# Substitutions in a nanobody directed at a putative pre-16S rRNA nuclease

Target, a putative pre-16S rRNA nuclease from Gammaproteobacteria: MKKTSVVIAFDFGLKRIGCAIGQNLTNTANPLGTISNSRSGIDWNRIEQWIEEWQPDKLIIGKTKKADGSKSDLDEAINIFANKLRKKNIPVDYVDEARSSIEAREILKIKRRIGSNKKIKKEMIDAISASIIAERWLKYNN

Starting binder, a 113-residue nanobody (VHH): QVQLQESGGGLVQAGGSLRLSCAASGNILLRGLNGWYRQAPGKEREFVAAILGKDEITYADSVKGRFTISRDNAKNTVYLQMNSLKPEDTAVYYCASHNGKYWGQGTQVTVSS

A model of the two together, with the target as the first chain:
Amino acid sequence: MKKTSVVIAFDFGLKRIGCAIGQNLTNTANPLGTISNSRSGIDWNRIEQWIEEWQPDKLIIGKTKKADGSKSDLDEAINIFANKLRKKNIPVDYVDEARSSIEAREILKIKRRIGSNKKIKKEMIDAISASIIAERWLKYNN
Amino acid sequence: QVQLQESGGGLVQAGGSLRLSCAASGNILLRGLNGWYRQAPGKEREFVAAILGKDEITYADSVKGRFTISRDNAKNTVYLQMNSLKPEDTAVYYCASHNGKYWGQGTQVTVSS
Repeated sequence: MKKTSVVIAFDFGLKRIGCAIGQNLTNTANPLGTISNSRSGIDWNRIEQWIEEWQPDKLIIGKTKKADGSKSDLDEAINIFANKLRKKNIPVDYVDEARSSIEAREILKIKRRIGSNKKIKKEMIDAISASIIAERWLKYNN
Repeated sequence: QVQLQESGGGLVQAGGSLRLSCAASGNILLRGLNGWYRQAPGKEREFVAAILGKDEITYADSVKGRFTISRDNAKNTVYLQMNSLKPEDTAVYYCASHNGKYWGQGTQVTVSS
């Protein structure tokens, strides 16, 4: 019997962090929400609550290189974030998130047409983007 | 030693219903992915149903439409409602929590013709 695995994925941004949860029974993921990354810092209490509730076996961070292949200022912030996650004794992996925000916008437009008339909020896009990141990891690392 | 405890198993005629319950002993809350698995004599343990969070639910194809998994956070309990039971559903049913870290000892379900 295949070992069950749960992951939390992050679409890290300098202002907001999109979050999603996924599992390897169906290799699908769903948005959890978006947390602020303001001057007052990251809402680590929310992240810790999700880790306690969902018991992830792995944490996933989306990472994108610049078009020329160089490192960005975002990469340094991601590394700091990843190091803090590693202190929780849960393995951390990276996934190339190229185009995940574009895909998230398209998914949300489809859902709005068939399921909701609500305005699209930026925080919804971030969380859906994190779900795409989680599903990429599940597809290629499972 | 903390364990999950299944209840609600038994003998039932084909077409009948049973409701299984899964509760944790001690201070352990049912967290992460919670699920039901079953093992018939001479067969490998197989997936039946799982719930992650409040509404992410997965069923094996063989039980879809007949079984319903649910969770009551106030009672710290996971349920499996089994309707339209068939003899091939006869098995020991196990619950699991925390993505398979904790398991119960199983409850026998026997469906007679």

The target site combined a largely hydrophobic patch (Val6, Ile21, Leu25, Trp54), polar neighbours (Gln23, Asn30, Gln55, Asp57) and two acidic helix residues (Glu52, Glu53). The binder engaged it through all three CDR loops, while its framework lay against target Met1 and Leu25. Numbering is sequential along each chain, not by an antibody scheme. All structures and binding outcomes here were computed, not measured.

Each trial was built on, and compared with, the best design so far, called the baseline.

## 1. Gly32→Lys and Leu33→Tyr

With Gly32→Lys and Leu33→Tyr in CDR1, predicted binding went down sharply. Binder Gly32 had formed a backbone-to-backbone hydrogen bond with target Glu53, and Leu33 had nestled among target Thr4, Val6, Gln23 and Leu25. The variant could not be placed reliably, so its contacts were unknown. Either larger side chain may have crowded this close approach.

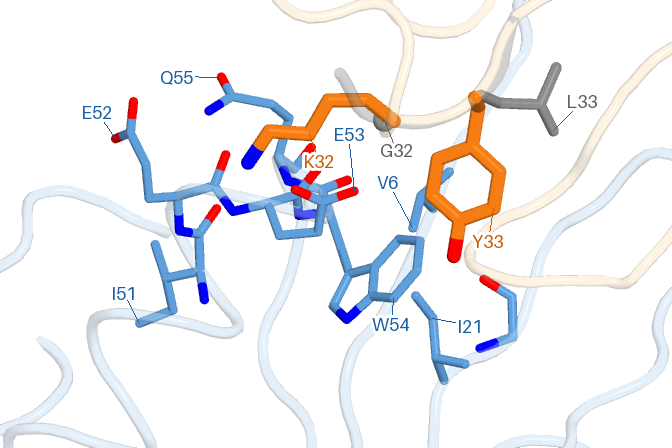
Gly32→Lys and Leu33→Tyr overlaid on the baseline pose near target Val6, Glu53 and Trp54, with old side chains gray, new ones orange and target residues blue. Dashes in these pictures mark polar contacts in a single prediction; some don't hold up in repeat predictions, and the text doesn't count them.

## 2. Gly32→Ser and His98→Tyr

For the variant carrying Gly32→Ser and His98→Tyr, modelled binding was far weaker than that of the baseline. Glycine had supplied the backbone bond to target Glu53, and His98 in CDR3 had rested against target Gln55. No dependable binding mode emerged. Even serine can disfavor a backbone shape open to glycine, although the bulkier tyrosine could also have been responsible.

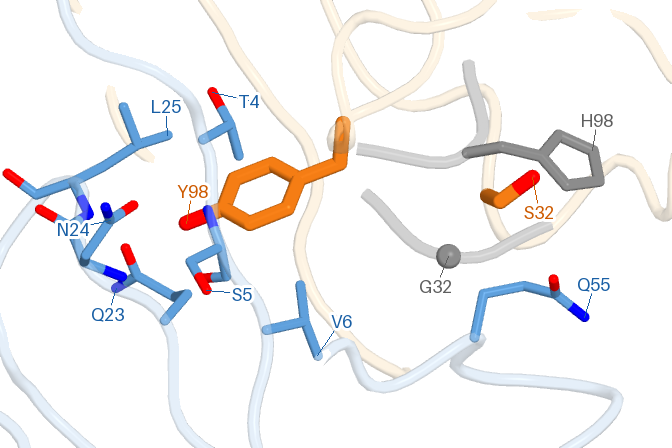
Gly32→Ser and His98→Tyr overlaid on the baseline pose, with target Val6, Gln23 and Gln55.

## 3. Leu52→Val and His98→Tyr

With Leu52→Val and His98→Tyr, the binder was predicted to rank far below the baseline. Leu52 in CDR2 had reached target Ile21, Gln23 and Trp54, while His98 had met target Gln55. The new pose was uncertain. Valine may have been too short for the patch, but tyrosine at 98, shared with trial 2, was another plausible cause.

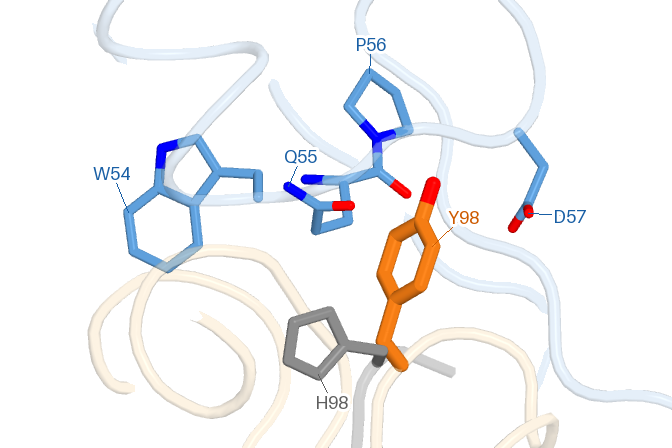
His98→Tyr superimposed on the baseline pose beside target Trp54, Gln55 and Asp57.

## 4. Glu56→Met and His98→Arg

Where Glu56→Met and His98→Arg were made, computed affinity climbed. Glu56 in CDR2 had hydrogen-bonded to target Gln23 and Asn30, whereas methionine packed against target Ile21 and Asn30. Arginine only grazed target Gln55, where histidine had packed. Binder Tyr37 also gained contact with target Leu25, and binder Leu52 lost target Gln23.

A flexible nonpolar chain plausibly suited the edge of the hydrophobic patch better than a carboxylate, which is costly to remove from water, though neither substitution was tested alone. Both were carried forward.

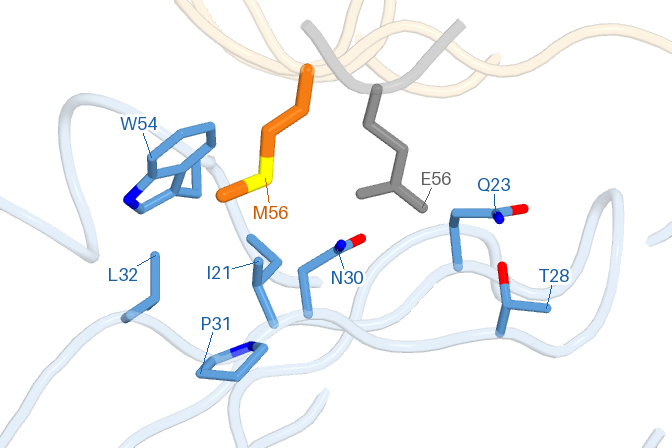
Glu56→Met with target Ile21, Gln23, Asn30 and Trp54.

## 5. Gly53→Phe and Lys54→Ser

After Gly53→Phe and Lys54→Ser in CDR2, expected binding fell steeply. Binder Gly53 had lightly touched target Glu53 and Trp54, and Lys54 had lain against that glutamate. The variant had no trustworthy pose. A phenyl ring may not have fitted so near the helix, and serine removed a positive charge beside an acidic surface.

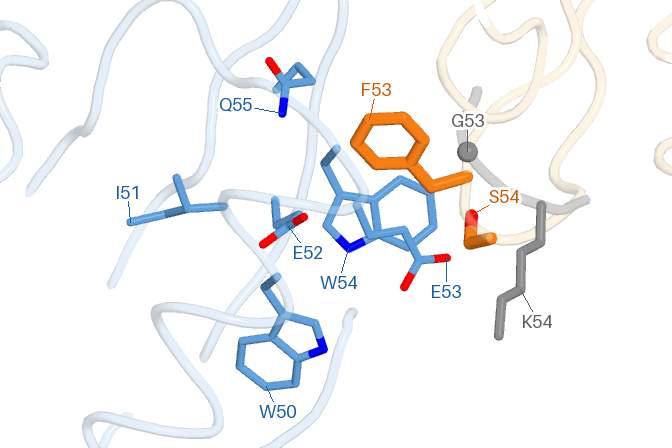
Gly53→Phe and Lys54→Ser overlaid on the baseline pose near target Glu52, Glu53 and Trp54.

## 6. Arg31→Asn and Leu52→Phe

The variant with Arg31→Asn and Leu52→Phe was predicted to bind much more weakly than the baseline. Arg31 in CDR1 had formed a salt bridge with target Glu52, and binder Leu52 had contacted target Val6, Ile21 and Trp54. The new contacts could not be established. Asparagine, short and neutral, cannot form that bridge, but this trial did not separate its effect from that of the added ring.

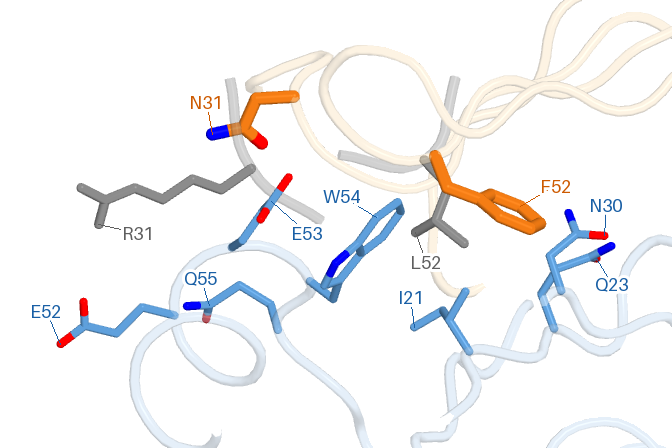
Arg31→Asn and Leu52→Phe with target Ile21, Glu52, Glu53 and Trp54.

## 7. Leu29→Phe and Asp55→Thr

With Leu29→Phe in CDR1 and Asp55→Thr in CDR2, the binder ranked alongside the baseline in predicted binding. Neither position held a persistent contact with the target before or after, which probably explained the tolerance. The substitutions were not retained.

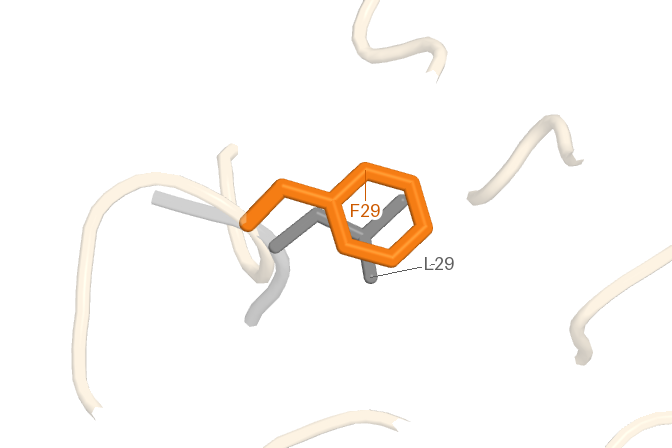
Leu29→Phe, with no target residue near enough to be drawn.

## 8. Leu29→Ser and Arg98→His

Where Leu29→Ser and the reversion Arg98→His were made, modelled affinity dropped markedly. Binder Leu29 had made no lasting target contact and Arg98 had only brushed target Gln55, while the variant lacked a reliable pose. Contacts therefore did not explain the loss. Position 29, which had accepted phenylalanine, may need a hydrophobic residue to support CDR1, or arginine's charge may have mattered near this acidic site.

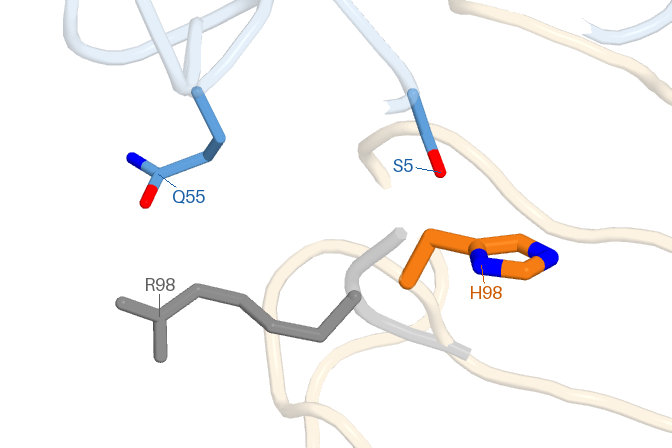
Arg98→His overlaid on the baseline pose beside target Ser5 and Gln55.

## 9. Gly53→Trp and Arg98→Phe

With Gly53→Trp and Arg98→Phe, computed binding went down by a wide margin. The old contacts had been slight: binder Gly53 with target Glu53 and Trp54, and Arg98 with target Gln55. The variant could not be positioned with confidence. As in trial 5, an aromatic ring at 53 may have lacked room, although losing the arginine could have contributed.

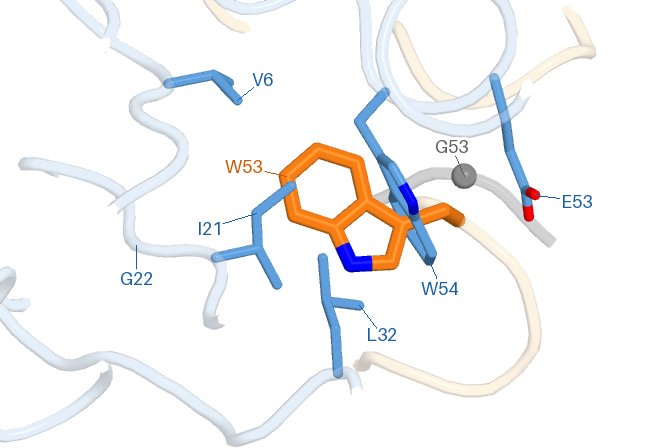
Gly53→Trp superimposed on the baseline pose, with target Ile21, Glu53 and Trp54.

## 10. Gly32→Ser and Tyr59→Leu

For the Gly32→Ser and Tyr59→Leu variant, predicted binding was far weaker than the baseline's. Binder Gly32 had bonded to the backbone of target Glu53, whereas Tyr59 in CDR2 had merely skimmed target Thr26. No credible pose resulted. A second large loss with serine at 32, now with a different partner, suggested a need for glycine without proving it.

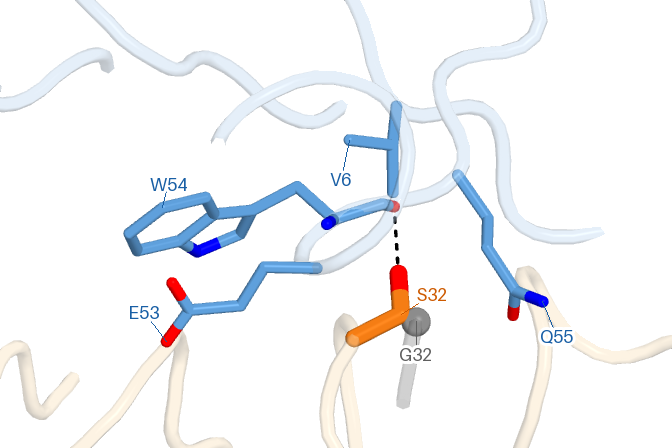
Gly32→Ser with target Val6, Glu53, Trp54 and Gln55.

## 11. Leu52→Tyr and Gly53→Arg

With Leu52→Tyr and Gly53→Arg, the binder was expected to rank far beneath the baseline. Tyrosine kept leucine's contacts with target Ile21 and Trp54 but lost Val6. Arginine turned glycine's glancing contacts into a salt bridge with target Glu53 and packing against Trp54, and the pose shifted. Accommodating the larger residues may have disturbed the overall fit by more than a new salt bridge could repay.

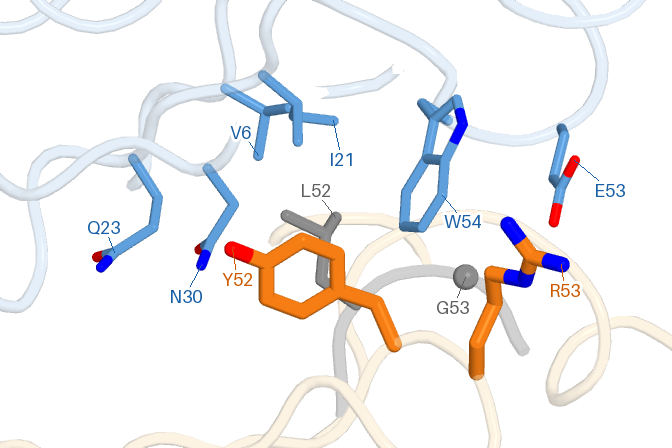
Leu52→Tyr and Gly53→Arg with target Val6, Ile21, Glu53 and Trp54.

## 12. Ile28→Arg and Met56→Gln

Where Ile28→Arg and Met56→Gln were made, predicted affinity declined. Position 28 in CDR1 had no stable target contact with either residue. Glutamine at 56 still packed against target Asn30 and added a hydrogen bond to it, but lost methionine's contact with Ile21. Together with trial 4, this suggested that nonpolar packing here was worth more than hydrogen bonding, although an indirect effect of Arg28 remained possible.

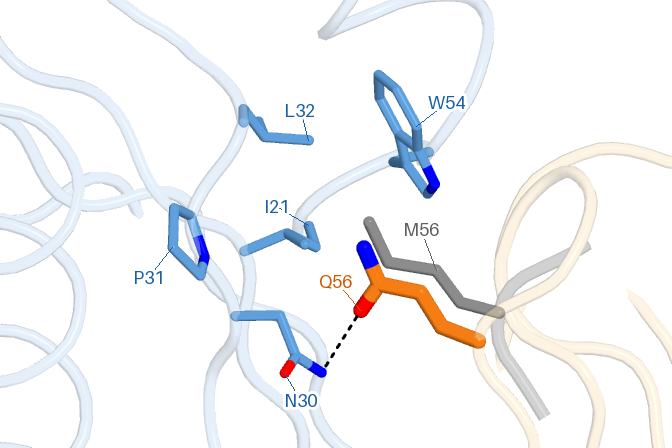
Met56→Gln with target Ile21, Asn30 and Trp54.

## 13. Leu30→Thr and Thr58→Leu

After Leu30→Thr and Thr58→Leu, modelled binding went up. In CDR2, Thr58 had packed against target Thr26, whereas the longer leucine lay against target Gln23. In CDR1, Thr30 just reached target Glu53, where leucine had made no consistent contact. Binder Leu52 regained target Gln23, while binder Tyr37 and Asn99 lost their packing against target Leu25 and Val6, respectively.

Closer packing around Gln23 was a plausible source of the gain, but a contribution from position 30 could not be excluded. Both substitutions entered the baseline.

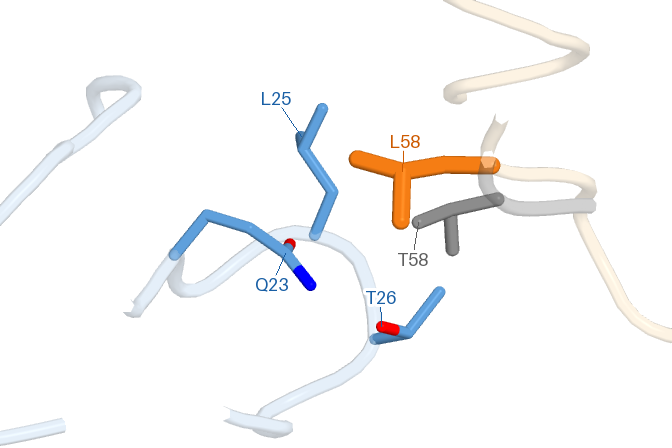
Thr58→Leu with target Gln23, Leu25 and Thr26.

## 14. Arg31→Ser and Gly32→Glu

The variant with Arg31→Ser and Gly32→Glu had much weaker computed binding than the baseline. These binder positions had held the target helix through the salt bridge to Glu52 and the backbone bond to Glu53. No reliable arrangement was found afterwards. Removing a positive charge and adding a negative one beside two glutamates probably caused repulsion, perhaps compounded by crowding at 32.

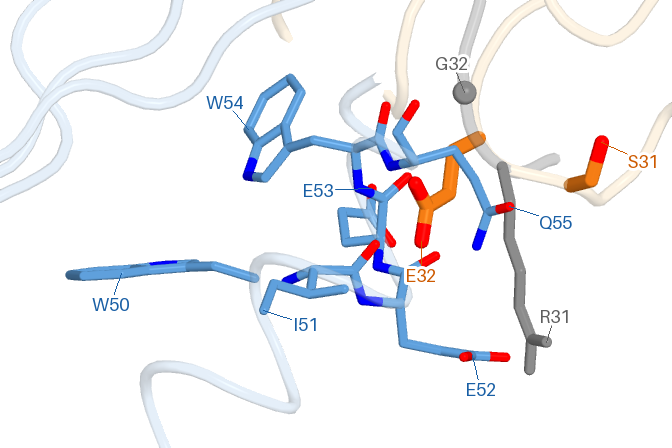
Arg31→Ser and Gly32→Glu overlaid on the baseline pose near target Glu52, Glu53 and Trp54.

## 15. Ala50→Val and Leu52→Phe

With Ala50→Val and Leu52→Phe in CDR2, the binder was predicted to rank about level with the baseline. Valine packed against target Leu25, which alanine had scarcely reached. Phenylalanine kept leucine's contacts with target Val6, Gln23 and Trp54 and added Ile21. Binder Phe47 gained target Thr26, but Met56 lost target Ile21, so gains and losses may have cancelled. Neither substitution was kept.

This tolerance of phenylalanine pointed to Arg31→Asn as the likelier cause of the loss in trial 6, although the surrounding sequences differed.

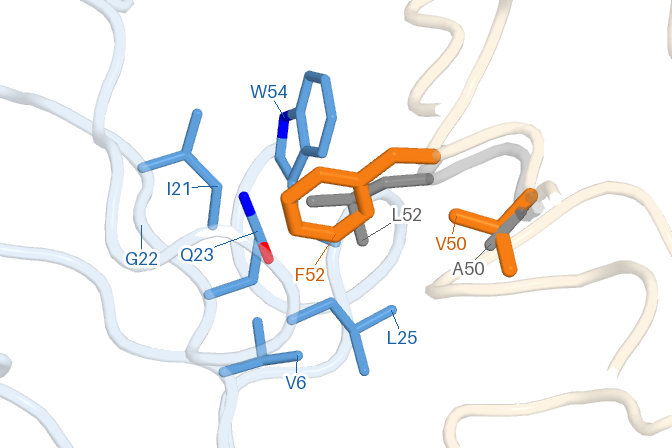
Ala50→Val and Leu52→Phe with target Val6, Ile21, Leu25 and Trp54.

## The final design and the target's preferences

The best design was that of trial 13, carrying Leu30→Thr, Glu56→Met, Thr58→Leu and His98→Arg. Its predicted binding was far better than that of the starting nanobody, and its interface was modelled with confidence.

Final sequence: QVQLQESGGGLVQAGGSLRLSCAASGNILTRGLNGWYRQAPGKEREFVAAILGKDMILYADSVKGRFTISRDNAKNTVYLQMNSLKPEDTAVYYCASRNGKYWGQGTQVTVSS

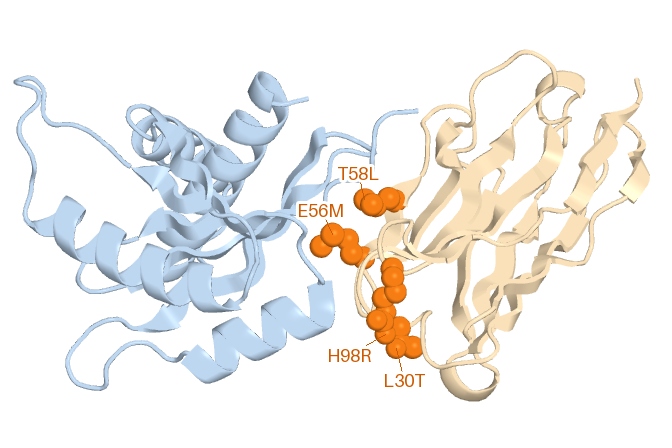
The whole final complex, with the target pale blue, the binder pale orange and side chains that differ from the start as orange spheres.

At the target's acidic helix, the predictions favored a binder with Arg31 bridging to Glu52, Gly32 bonding to the backbone of Glu53, and Lys54 lying alongside that glutamate. Around target Val6, Ile21, Gln23 and Trp54, they favored nonpolar CDR2 side chains: leucine at 52 (or phenylalanine, when paired with Val50), methionine at 56 and leucine at 58. Binder Thr30 and Arg98 accompanied gains despite making little contact. The remaining interface rested on binder Leu33 and Phe47 against target Leu25, Asn99 hydrogen-bonding to target Gln55 and Asp57, and framework Tyr37, Glu44, Arg45 and Trp103 around target Met1.

Because substitutions came in pairs, individual preferences remained inferences. Within that limit, the predictions argued against replacing binder Gly32, Arg31 or Arg98, adding bulk at Gly53, or placing a polar residue at 29 or 56.